# Binder variants against a phage gp6-like head-tail connector protein from Azospirillaceae

Target sequence: MLTVITPATTRRLTTVAAIKAELSLVTGADDPFIADLIARASATVERFCNRVFALETVRESVRLTVAADALSLGRWPVVSILSIIEGGKALTSADYETDGGAGFIHRLTGLDRRCDWPVGKVTVEYTAGYVAPGQPGRTLPEDIERATIMLVKAGWFARSRDPMVRTEDVSGVMATTYWVGGFGAGVCLPPDVEGLLFPHRQPSIG

Starting minibinder: SSIGERLVELMLMFGGSPIEIRMLYLRAVDKGYLPYLPREILEIFRAMAKIKDPKELAAYMEKHREYLEEWLRSQQ

Here is the predicted structure of the unmutated complex.
Amino acid sequence: MLTVITPATTRRLTTVAAIKAELSLVTGADDPFIADLIARASATVERFCNRVFALETVRESVRLTVAADALSLGRWPVVSILSIIEGGKALTSADYETDGGAGFIHRLTGLDRRCDWPVGKVTVEYTAGYVAPGQPGRTLPEDIERATIMLVKAGWFARSRDPMVRTEDVSGVMATTYWVGGFGAGVCLPPDVEGLLFPHRQPSIG
Amino acid sequence: SSIGERLVELMLMFGGSPIEIRMLYLRAVDKGYLPYLPREILEIFRAMAKIKDPKELAAYMEKHREYLEEWLRSQQ
């Protein structure tokens, strides 16, 4: 179970300015439409990756049914650990170490020796994720933003098509039609967008 | 069970990626899903989750791929 304590300023994975630069736009006439496309594309990328990328402070409870040699946190990369409560007892920084690039935390039992996390509940408060594009100190990987820009561009060019051409039966048309209406479950993305996002996914058991 | 089948499908899908296999395993522990696997498959999964080298993991998966796929087919 995960609770957001301090939400990110934005969960958007690109900016209106970046899209306007990509499309060579100089006016603000389309800024509200572009912002909407960014929101939709960002949500699509999050669903495909099964991740929230934005830097947030969260509280997450992990319930172990067997001993485990690490905790796998739902938000990563881990920037800092604020607290760990193991079976009602607060741990100190000597009791664990982070391998936070993929959200793993290892239990320690002195002299830097790793041990298992016990069966039971562990609650972690931590800060994890990336600083969004357009914010000072951006850390969001460029390929995630590139994938988002590509989805925004697809939506942008779909708008410029003649509304009366709804039955065009070409290899791009199905994607265009569903893009306008189709942020549903089972997201299908263009292969080159999927290729950019694949390293950033995490498994979803359901 | 469908949970066990889903776990084996994901093992096959991510079987060349040590980080993603380890995430999958630890989340299956968190959700209490490991008992839905037969013991032999659980032993394979645990072994996969300990392998850190991608080449070693890929070789291990190739060794067991046919068994896992055959088990999936037997569940349909």

All structures and binding effects described here were predicted by computation rather than measured.

## Glu20 to Gln

The first design replaced Glu20, which lay in binder helix 2 and only grazed target Phe198, Arg201 and Pro203. Gln was predicted to stabilize the complex greatly, and this design became the baseline. Gln20 hydrogen-bonded to the backbone of Phe198 and Arg201, while binder Met13 and Phe14 gained contact with Phe198. The amide probably helped because, unlike a carboxylate, it can donate hydrogen bonds to backbone carbonyls.

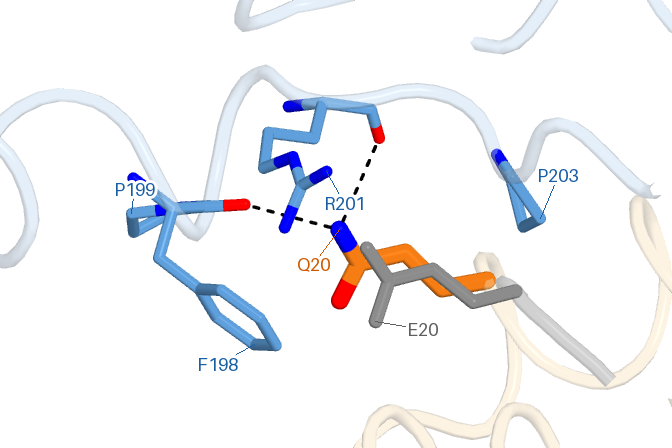
Glu20 (gray) to Gln (orange), with target Phe198, Pro199, Arg201 and Pro203 in blue. Throughout, dashed lines are the polar contacts of just the one model drawn; the description keeps to bonds found in a majority of the models.

## Leu24 to Tyr and Arg27 to Tyr

In helix 2, Leu24 rested against target Pro203 and Ile205, and Arg27 hydrogen-bonded to target Gln202 and the Leu73 backbone. With both replaced, the design was expected to be a much weaker binder. It could not be placed reliably on the target, leaving no contacts to explain the result.

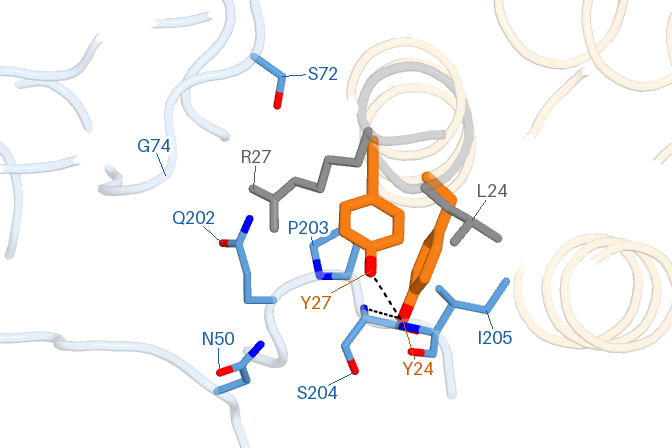
Leu24 to Tyr and Arg27 to Tyr, with target Ser72, Gln202, Pro203 and Ile205.

## Gln20 to Tyr

Tyr replaced the glutamine that bonded to the target backbone at Phe198 and Arg201. This was predicted to be harmful. The ring lay against target Arg201, Gln202 and Pro203, but that packing apparently could not compensate for the lost hydrogen bonds.

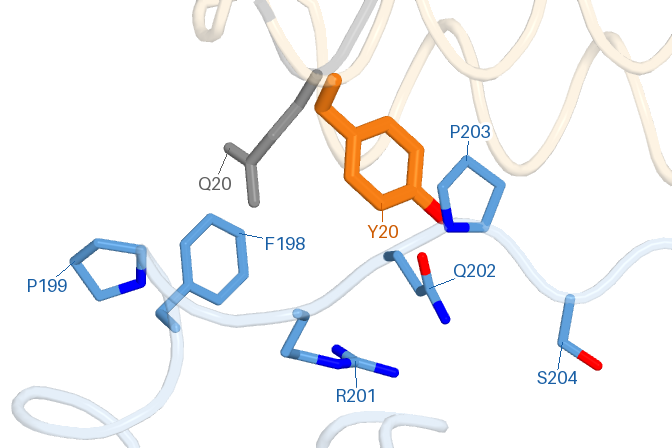
Gln20 to Tyr, with target Phe198, Arg201, Gln202 and Pro203.

## Met13 to Trp and Met23 to Leu

Met13 in helix 1 touched target Phe198, while Met23 in helix 2 sat among target Trp76, Ala102, Phe104, Gln202 and Pro203. The replacements were predicted to destabilize the complex severely. The binder shifted position, with Trp13 against target Phe198, Arg201 and Gln202, and Leu23 lacking a consistent partner. Either the bulky indole or the shorter, branched leucine could have been responsible.

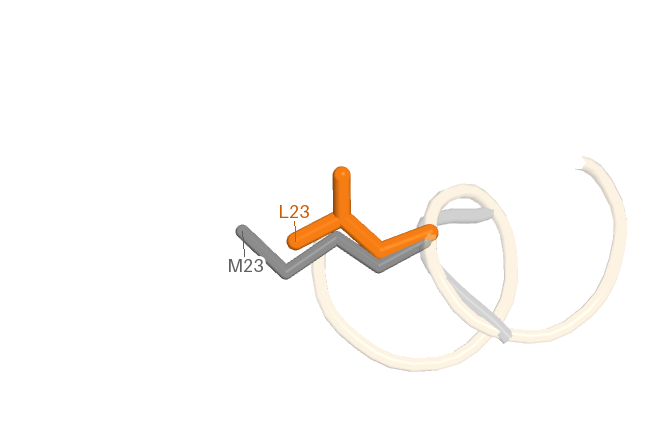
Met23 to Leu, with the old binder overlaid on the new pose and no target residue near enough to draw.

## Met13 to Phe and Arg27 to Met

This design altered Met13, beside target Phe198, and Arg27, which bonded to target Leu73 and Gln202. A weaker binder was expected. Phe13 stayed on Phe198, whereas Met27 met target Ile205 and made no hydrogen bonds. Lost polarity at position 27 may have mattered, although neither replacement was tested alone.

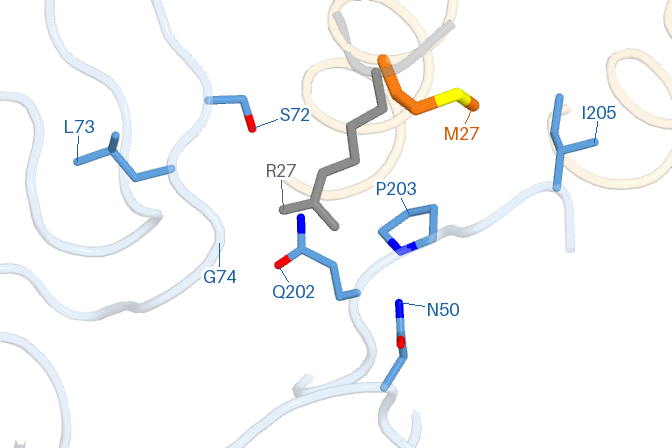
Arg27 to Met, with target Ser72, Leu73, Gln202 and Ile205.

## Val29 to Ala and Tyr33 to Gln

Val29 in helix 2 contacted target Val66, and the loop residue Tyr33 contacted target Ile205. Replacing both was predicted to be harmless but no improvement, so the baseline stood. Ala29 only brushed target Thr65 and Gln33 still reached Ile205, suggesting that neither original side chain was essential.

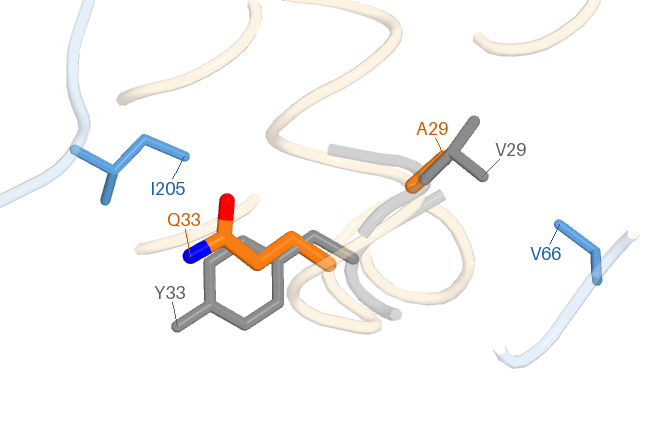
Val29 to Ala and Tyr33 to Gln, with target Val66 and Ile205.

## Phe14 to Ser

From helix 1, Phe14 covered target Phe198, Arg201 and Pro203. Its replacement was predicted to destabilize the complex. Ser14 made no lasting contact, binder Met13 left Phe198, and binder Gln20 lost its bond to Arg201. The ring therefore seemed both to bury nonpolar surface and to support its neighbours.

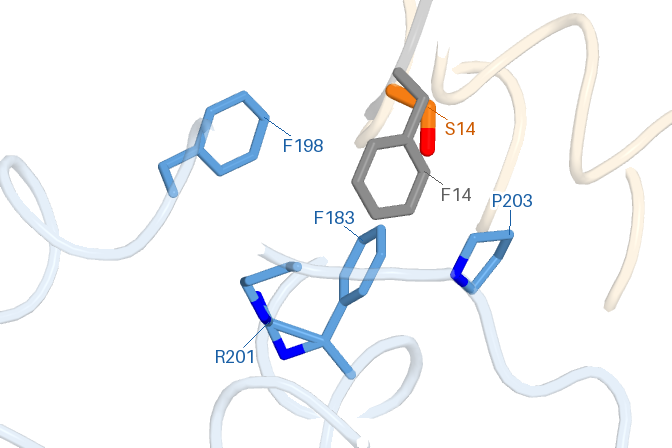
Phe14 to Ser, with target Phe198, Arg201 and Pro203.

## Met23 to Trp and Tyr33 to Ser

Met23 occupied the target patch around Trp76 and Phe104, and Tyr33 leaned on target Ile205. The paired replacements were predicted to be very harmful. Trp23 hydrogen-bonded to target Ser72 but no longer reached Trp76 or Ala102, and Ser33 scarcely met Ile205. Binder Arg27 also lost its hydrogen bonds, perhaps through crowding by the indole.

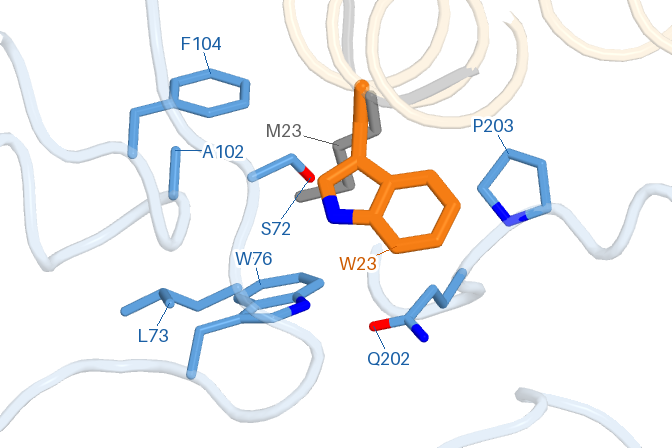
Met23 to Trp, with target Ser72, Trp76, Ala102 and Phe104.

## Arg27 to Leu and Asp30 to Leu

Leucines replaced Arg27, the partner of target Leu73 and Gln202, and Asp30, which touched target Val62 one helical turn later. The result was expected to be a far weaker binder. No dependable binding geometry emerged, so a need for polarity on this helix face remained conjecture.

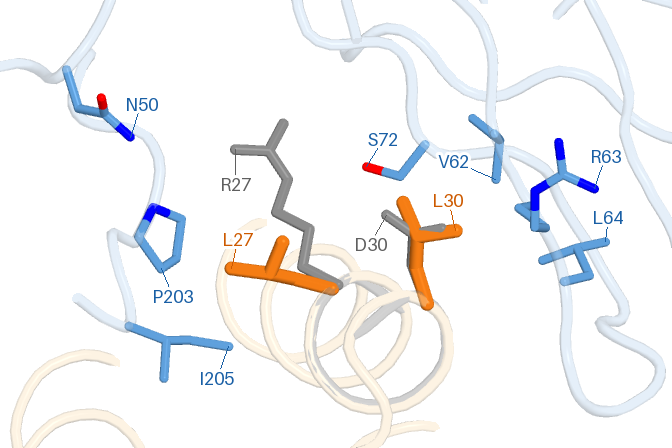
Arg27 to Leu and Asp30 to Leu, overlaid on the earlier pose, with target Val62, Arg63 and Ser72.

## Phe14 to Ile and Leu26 to Arg

Phe14 lay over target Phe198, Arg201 and Pro203, and Leu26 in helix 2 over target Ala70, Ser72 and Phe104. Together the replacements were predicted to destabilize the complex markedly. Ile14 lost Arg201. Arg26 formed a salt bridge with target Asp69, while binder Arg22 switched from Asp69 to target Asp99 and binder Met23 lost Phe104. The new charge pair probably did not offset the disturbed packing.

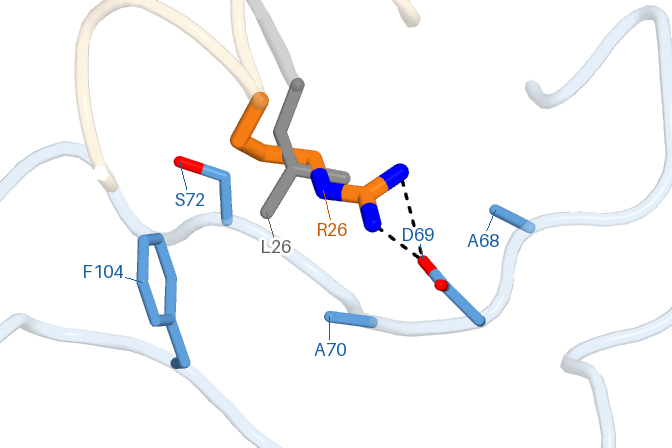
Leu26 to Arg, with target Asp69, Ala70, Ser72 and Phe104.

## Leu7 to Val and Leu26 to Met

Leu7 in helix 1 touched target Ile205, and Leu26 touched target Ala70, Ser72 and Phe104. Exchanging them was predicted to be harmful. Val7 retained its partner, but Met26 only skimmed the surface, pointing tentatively to a looser fit at position 26.

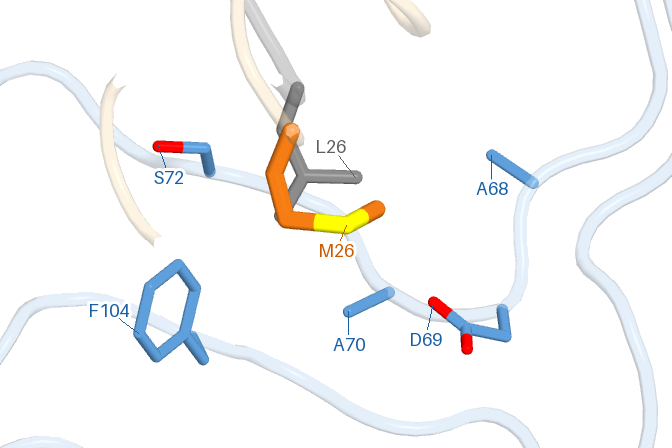
Leu26 to Met, with target Ala70, Ser72 and Phe104.

## Leu10 to Gln and Asp30 to Gln

Leu10 in helix 1 contacted target Ile205, and Asp30 contacted target Val62. The design with two glutamines was expected to be a stronger binder and became the baseline. Gln10 hydrogen-bonded to the target backbone at Ser204. Gln30 did likewise at Ser72 while packing against Val62, Leu64 and Ser72. Both amides plausibly satisfied exposed backbone groups, though their contributions were not separated.

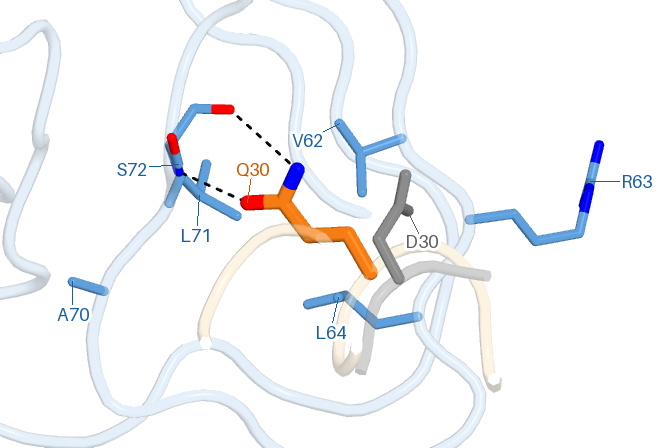
Asp30 to Gln, with target Val62, Leu64 and Ser72.

## Met13 to Ile and Arg27 to Gln

In the new baseline, Met13 touched target Phe198, and Arg27 bonded to target Ser72, Gln202 and the Leu73 backbone. These replacements were predicted to be roughly neutral and were not retained. Ile13 kept Phe198, while Gln27 made only marginal contacts. Arginine's hydrogen bonds thus appeared dispensable here, at least with a polar substitute.

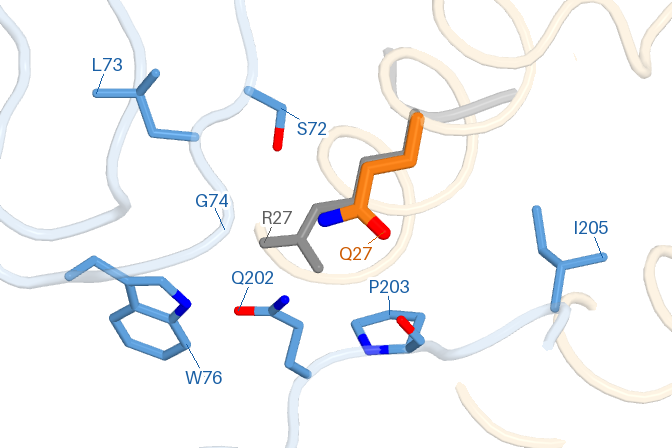
Arg27 to Gln, with target Ser72, Leu73 and Gln202.

## Lys31 to Arg

Lys31 in helix 2 lay against target Ile205. Arg was predicted to leave stability about unchanged, and the baseline was kept. It made the same contact, so either long, basic side chain seemed adequate.

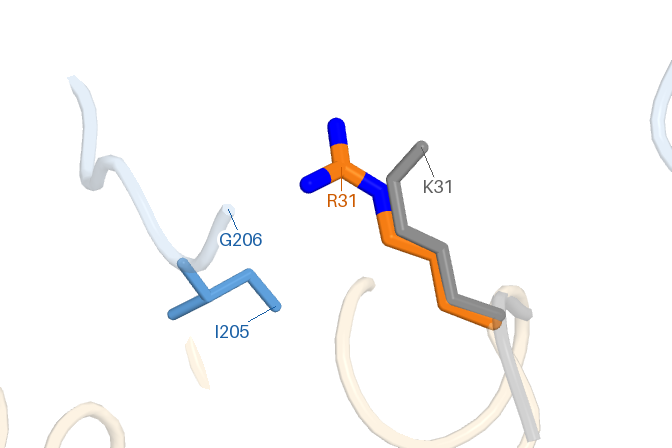
Lys31 to Arg, with target Ile205 and Gly206.

## Ile19 to Asn and Leu26 to Met

In helix 2, Ile19 grazed target Ala102 and Phe104, and Leu26 rested on target Ala70, Ser72 and Phe104. This design was expected to be a weaker binder. Asn19 contacted Ala102, but Met26 kept only Ala70, again suggesting, without proving, that leucine fitted better.

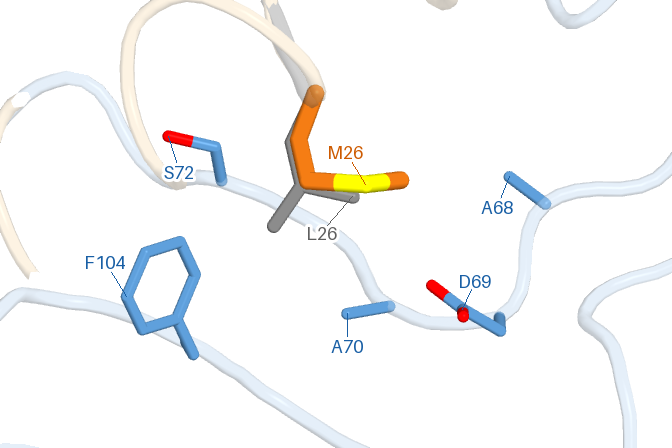
Leu26 to Met, with target Ala70, Ser72 and Phe104.

## What the predictions favored

The best design combined Glu20 to Gln, Leu10 to Gln and Asp30 to Gln, and was expected to be a much stronger binder than the start.

Final sequence: SSIGERLVEQMLMFGGSPIQIRMLYLRAVQKGYLPYLPREILEIFRAMAKIKDPKELAAYMEKHREYLEEWLRSQQ

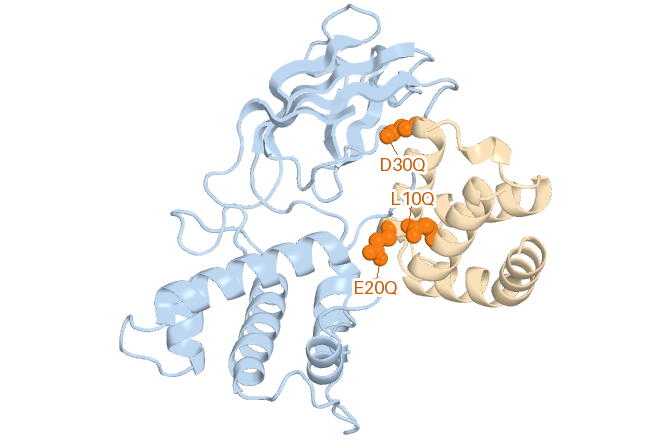
The final complex, with the target pale blue, the binder pale orange and side chains differing from the start as orange spheres.

The predictions favored amides that reached the target backbone, most clearly binder Gln20 and, jointly, Gln10 and Gln30. They also favored well-fitted nonpolar side chains: binder Phe14 over target Phe198 and Pro203, Met23 against target Trp76 and Phe104, and Leu26 against target Ala70 and Phe104. Binder position 27 fared best with polar Arg or Gln, while positions 13, 29, 31 and 33 tolerated some variation.

The predictions disfavored Glu or Tyr at position 20 and Ser at 14. On the less certain evidence of paired replacements, they also argued against Leu or Trp at 23, Arg or Met at 26, and nonpolar or aromatic residues at 27.